# Nanobody substitutions at a helical surface of RlmH

The nanobody covers a mostly helical surface of RlmH, the 23S rRNA (pseudouridine(1915)-N(3))-methyltransferase from Clostridiaceae, where hydrophobic side chains lie among charged ones. All structures and binding effects here are computed, and experiments might show something different.

Target sequence: MTIHLLCLGTLKENYLKDAQRDLVASLVRKNGINSCQIIEFNEEPLNEQASQGQIQSALAMEATRIREKIPKNARLICLDINGKPAKPDFFAAVRTKMQDIGQTDLVLIIGGSNGIHESLKRQAKHRISFSHLTYPHQLFRIALLEALALYL

Starting nanobody: QVQLVESGGGSVQAGGSLRLSCAASGQTIIIFEMGWFRQAPGKEREGVAALRILLGIPYYADSVKGRFTVSLDNAKNTVYLQMNSLKPEDTALYYCAAALLGRRGSLRPANYAYWGQGTQVTVSA

Numbering is sequential along each chain and follows no antibody scheme. At the start, the binder's CDR1 places Ile29 and Ile30 against target Tyr15, and Phe32 against target Glu146. In CDR2, Arg52 forms a salt bridge with that glutamate, while Leu54 and Leu55 lie around target Ala143. CDR3 reaches target Tyr15, Ala19 and Leu150. Each design is made from and compared with the working design, the best one so far.

## Design 1: I30V and L55G

Together, I30V in CDR1 and L55G in CDR2 are predicted to diminish binding. Beforehand, binder Ile30 rests on target Tyr15, and binder Leu55 lies against target Phe130, Ala143, Glu146 and Ala147, with a backbone hydrogen bond to His132. Glycine plausibly leaves that patch uncovered, but the variant cannot be placed reliably, so its contacts are unknown. The starting nanobody remains the working design.

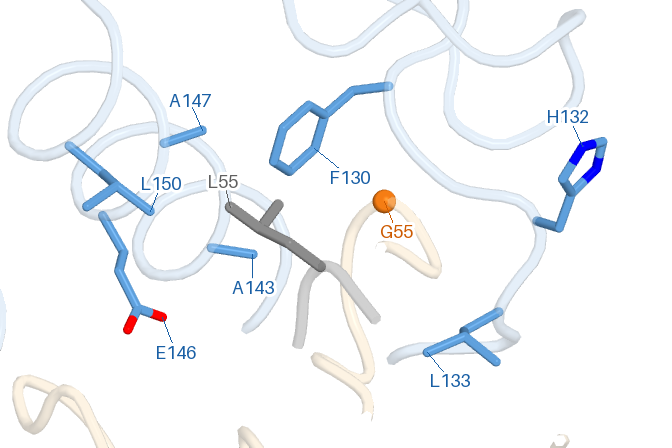
L55G is shown with the old side chain in gray, the new residue in orange, and target residues including Phe130, Ala143 and Glu146 in blue. Dashes in these pictures mark polar contacts in a single prediction; only those that persist from model to model count as bonds in the text.

## Design 2: E33V and L101R

With E33V in CDR1 and L101R in CDR3, computed binding goes up sharply. Binder position 33 has no steady contact with the target as either residue. Binder Leu101 lies on target Tyr15 and Ala19, whereas the arginine only grazes Asp22.

Elsewhere, binder Thr28 gains contact with target Tyr15, binder Phe32 reaches target Ile142, and binder Tyr59 hydrogen-bonds to target Tyr151, while binder Ile29 leaves target Leu139. A positive charge near the aspartate may help, as may these rearrangements, but neither substitution can be credited alone. Both are carried forward.

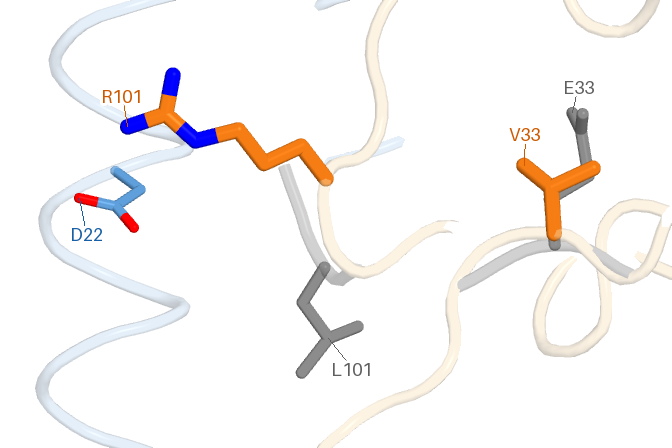
L101R and E33V are shown with target Asp22, with the old binder laid onto the new pose.

## Design 3: I57V and G102F

Predicted binding is improved by I57V in CDR2 with G102F in CDR3. Binder Ile57 leans on target Tyr151, while the shorter valine only brushes Leu150 and Tyr151. Binder Gly102 hardly meets the target, but phenylalanine settles against target Ala19, Leu23, Ile142 and Glu146 and makes a backbone hydrogen bond to Asp22. The ring probably fills a largely hydrophobic space between helices.

The pose shifts, bringing binder Ile30 onto target Leu139 and moving binder Phe32 from target Leu23 and Glu146 to Tyr15 and Leu139. Binder Leu55 loses contact with target Ala143. Both substitutions join the working design.

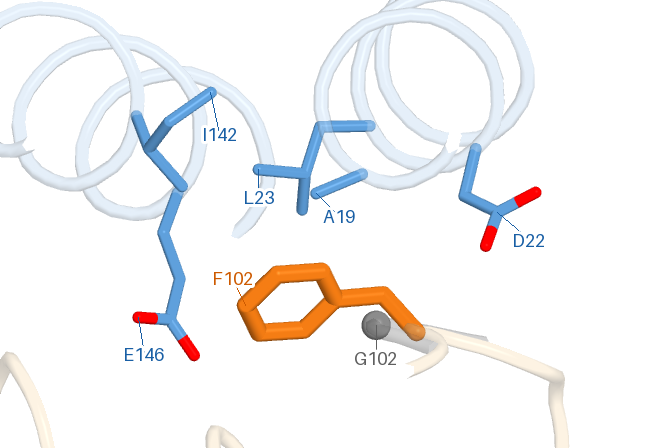
G102F is shown among target Ala19, Asp22, Leu23, Ile142 and Glu146, with the old binder laid onto the new pose.

## Design 4: L55G and R101L

Combining L55G with the reversion R101L is predicted to destabilize the complex severely. In the working design, binder Leu55 covers target Glu146 and Ala147. Binder Arg101 now lies against target Asp18 and forms a salt bridge with Asp22, despite the like charge of target Arg21 nearby. No dependable pose emerges, but removing both a hydrophobic side chain and a charge partner is a likely cause. Neither substitution is kept.

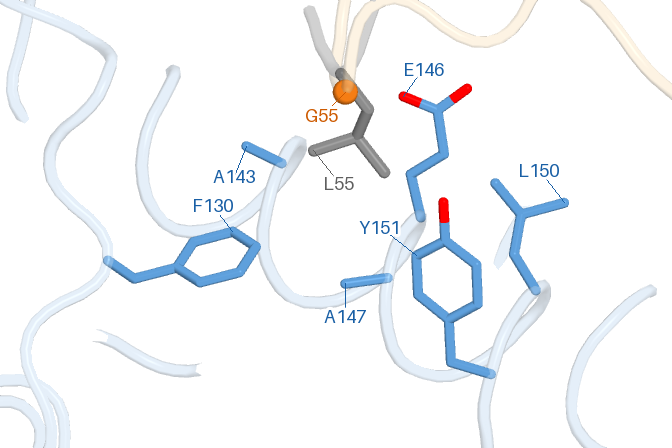
L55G is shown near target Glu146 and Ala147, with the variant laid onto the earlier design's pose.

## Design 5: R101F and F102L

The CDR3 pair R101F and F102L is computed to be strongly unfavorable. Phenylalanine at binder position 101 cannot replace the salt bridge to target Asp22, and leucine at 102 may be too small to span target Ala19, Leu23, Ile142 and Glu146. These inferences rest on the old contacts, since the variant's placement is uncertain. The working design stands.

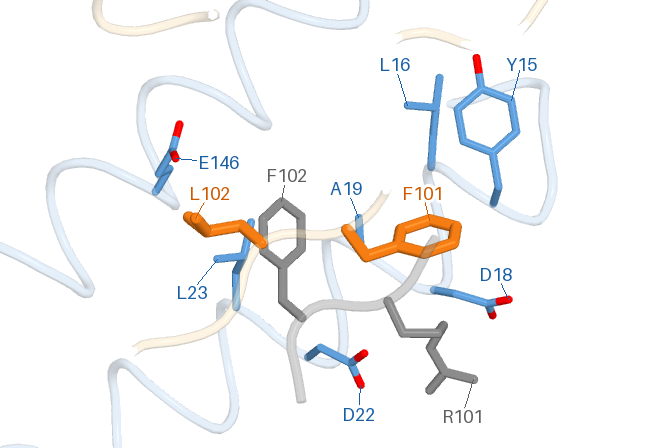
R101F and F102L are shown with target residues including Asp18, Ala19, Asp22 and Leu23.

## Design 6: I29S and L100V

I29S in CDR1 and L100V in CDR3 are predicted to boost binding. Both positions withdraw from target Tyr15: binder residue 29 goes from resting on the ring to skimming it, and residue 100 loses its faint contact. Binder Ile30 also leaves target Leu139. These losses do not explain the gain. Both substitutions are carried forward.

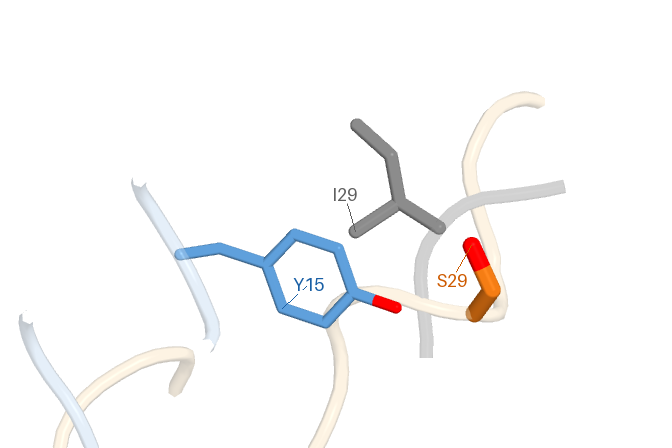
I29S is shown beside target Tyr15.

## Design 7: I30L and L55Y

Computed binding goes down steeply with I30L and L55Y. Binder residue 30 stays on target Tyr15. Binder Tyr55 keeps the leucine's contacts with target Ala143, Glu146 and Ala147, adds Phe130, and hydrogen-bonds to the backbone of Ala143. The added contacts do not account for the loss, although fitting a bulky ring and its hydroxyl here may carry a cost. The pair is dropped.

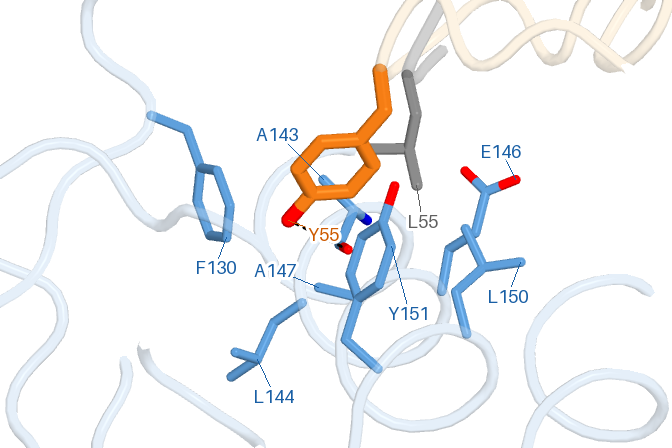
L55Y is shown with target residues including Phe130, Ala143, Glu146 and Ala147.

## Design 8: F32V and F102N

F32V with F102N is predicted to diminish binding greatly. Binder Phe32 sits against target Tyr15, Ala19 and Ile142, whereas valine makes no lasting contact. Binder Asn102 retains the backbone hydrogen bond to target Asp22 and the contact with Leu23, but gives up Ala19, Ile142 and Glu146. Binder Arg101 also comes off target Asp18. The two rings probably form a shared hydrophobic core that these smaller residues cannot supply, and the working design keeps both phenylalanines.

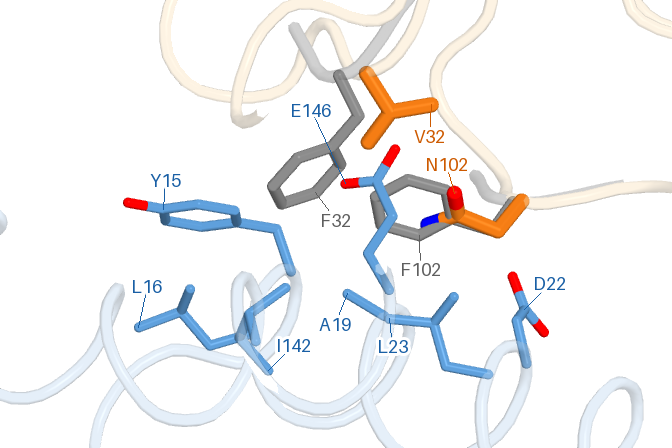
F32V and F102N are shown with target residues including Tyr15, Ala19, Leu23 and Ile142.

## Design 9: R52N and L54I

After R52N and L54I in CDR2, predicted binding is much reduced. Binder Arg52 lies along target Glu146 and Leu150 and pairs with the glutamate's charge, which a short, neutral asparagine cannot do. Binder Leu54 fits against target Tyr135, Ile142 and Ala143, with a backbone hydrogen bond to Tyr135. Isoleucine branches closer to the backbone and might disturb that fit. The variant has no trustworthy pose to confirm either idea, and it is set aside.

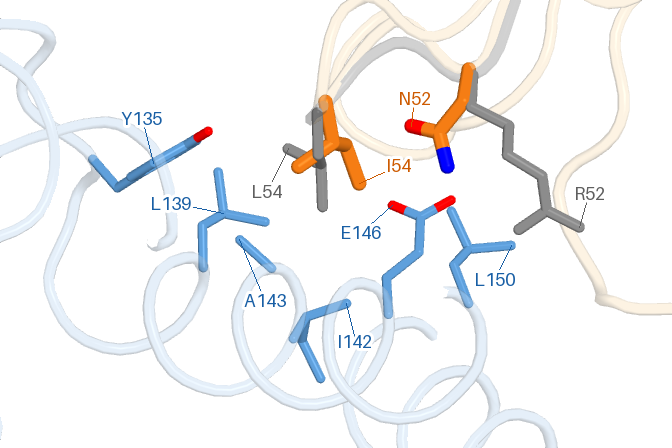
R52N and L54I are shown near target Tyr135, Ile142, Glu146 and Leu150, with the variant laid onto the earlier design's pose.

## Design 10: S29A and L55P

S29A together with L55P is computed to be highly unfavorable. Binder Ser29 only skims target Tyr15, while binder Leu55 covers target Ala143, Glu146 and Ala147. Proline is the likelier cause, since it shortens the side chain's reach and constrains the CDR2 backbone, but the variant's position on the target is unresolved. Neither change is retained.

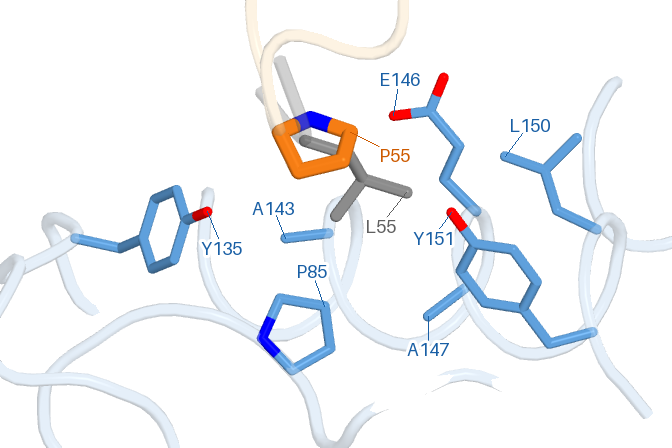
L55P is shown near target Ala143, Glu146 and Ala147, with the variant laid onto the earlier design's pose.

## Design 11: I30Q and Y59R

Predicted binding is essentially unchanged by I30Q in CDR1 and Y59R in CDR2. Binder Gln30 rests on target Tyr15 as isoleucine does, suggesting that this contact tolerates a polar side chain. Binder Tyr59 by now only brushes target Leu150, so little seems lost when arginine makes no steady contact. The working design stays as it is.

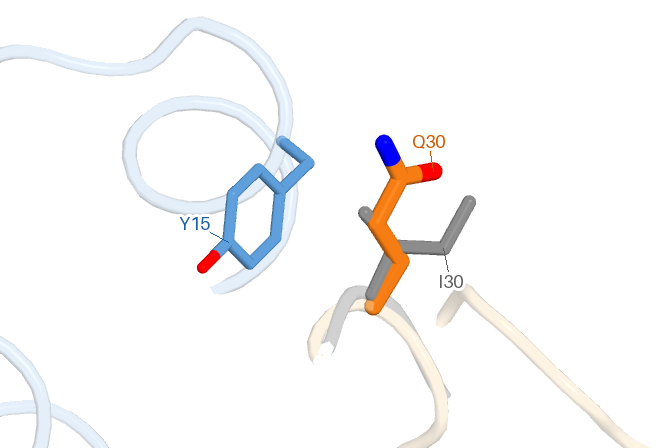
I30Q is shown beside target Tyr15.

## Design 12: F32N and R101N

Introducing F32N and R101N is predicted to destabilize the complex greatly. Asparagine is a small, polar replacement for binder Phe32 against target Tyr15, Ala19 and Ile142. It also lacks the reach and charge that binder Arg101 brings to target Asp18 and Asp22. Either loss could matter, and there is no reliable pose to examine. Both substitutions are discarded.

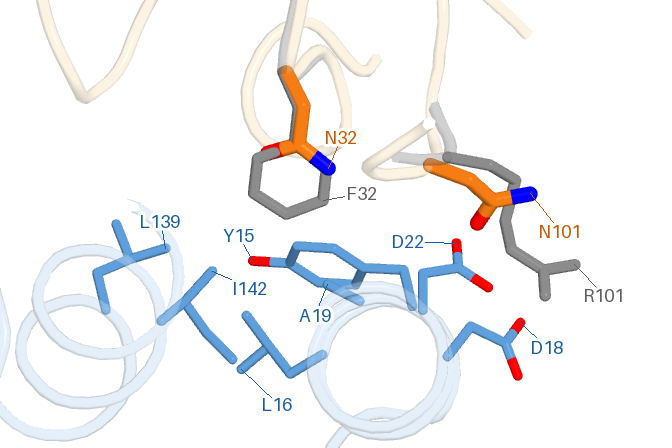
F32N and R101N are shown near target Tyr15, Asp18, Asp22 and Ile142, with the variant laid onto the earlier design's pose.

## Design 13: I30F and F102R

With I30F and F102R, computed binding goes down by a wide margin. Arginine at binder position 102 would put a charge where the ring meets target Ala19, Leu23 and Ile142, a cost that nearby Asp22 and Glu146 may not repay. Binder Phe30 could also crowd target Tyr15. Both ideas are tentative because the variant cannot be positioned with confidence, and it is not adopted.

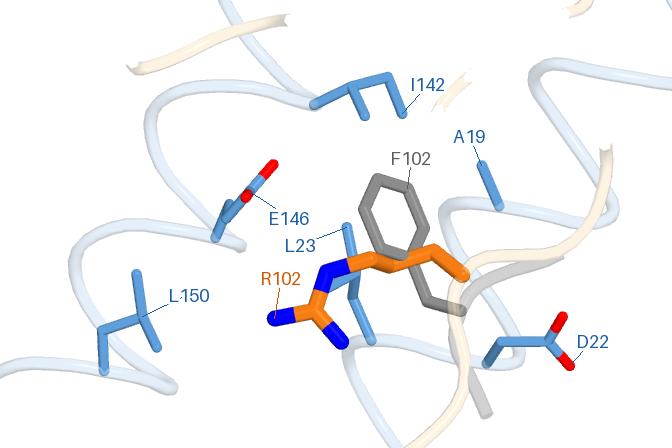
F102R is shown with target residues including Ala19, Leu23, Ile142 and Glu146.

## Design 14: I30L and R101K

I30L paired with R101K is predicted to diminish binding. Binder Leu30 still meets target Tyr15, but Lys101 has no steady contact, losing the arginine's hold on target Asp18 and Asp22. Positive charge alone therefore seems insufficient, and arginine's longer reach and broad guanidinium group may matter.

The pose also shifts. Binder Phe32 trades target Tyr15 for Leu23 and Glu146, binder Phe102 trades target Ala19 for Ser26, and binder Arg52 loses its close packing against target Glu146. The working design is retained.

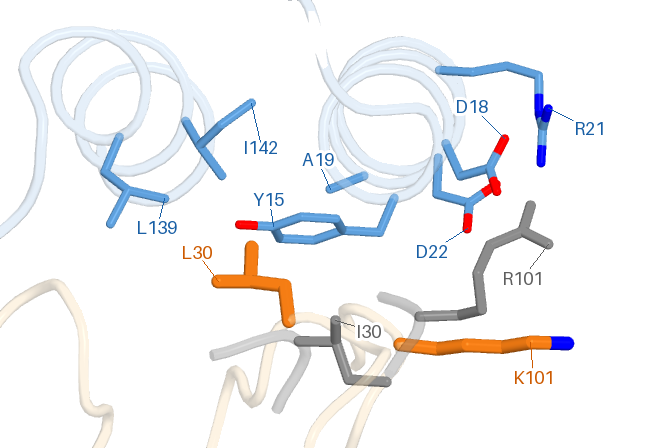
R101K and I30L are shown with target residues including Tyr15, Asp18, Arg21 and Asp22.

## Design 15: R101S and F102L

Predicted binding is reduced with R101S and F102L. Binder Ser101 only grazes target Asp22, without a salt bridge, and binder Leu102 keeps only target Leu23 among the phenylalanine's partners. Binder Val57 gains contact with target Leu150 as binder Arg52 loses it, and binder Arg103 reaches target Asp22. These adjustments apparently fall short of replacing the lost contacts, and neither substitution is kept.

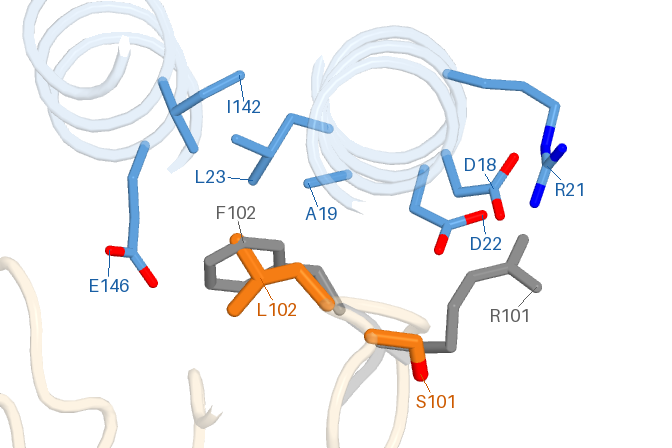
R101S and F102L are shown with target residues including Ala19, Asp22, Leu23 and Ile142.

## The final design

Design 6 is the best overall, with predicted binding greatly improved over the start. It carries I29S, E33V, I57V, L100V, L101R and G102F, and its interface is modelled with confidence.

Final sequence: QVQLVESGGGSVQAGGSLRLSCAASGQTSIIFVMGWFRQAPGKEREGVAALRILLGVPYYADSVKGRFTVSLDNAKNTVYLQMNSLKPEDTALYYCAAAVRFRRGSLRPANYAYWGQGTQVTVSA

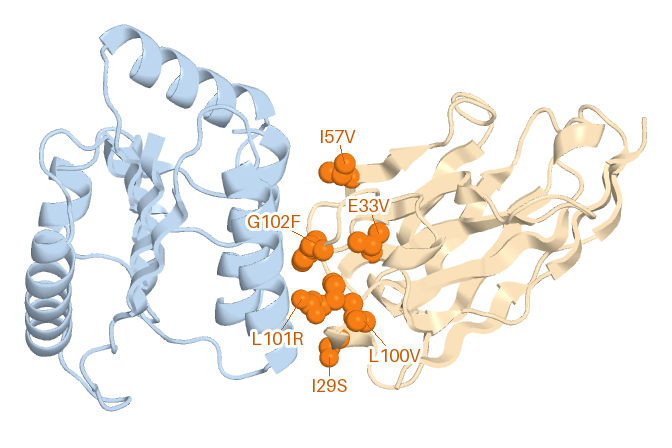
The whole final complex is shown with the target in pale blue, the binder in pale orange, and the side chains that differ from the start as orange spheres.

## What this target wants from a binder

Because the substitutions come in pairs, preferences at single positions are inferred. The predictions favor aromatic rings at binder positions 32 and 102, which together cover target Tyr15, Ala19, Leu23 and Ile142. They also favor leucines at binder positions 54 and 55, over target Tyr135, Ala143 and Ala147. Arginines flank this hydrophobic center, with binder Arg52 pairing with target Glu146 and binder Arg101 with target Asp22. The binder's edges appear more permissive, accepting serine at 29, glutamine at 30 and arginine at 59.

The predictions argue against smaller or polar replacements for either phenylalanine, against glycine, proline or tyrosine at 55, and against changing Arg52 and Leu54 together. They also favor keeping Arg101, since every design that replaces it, even with lysine, has lower computed binding.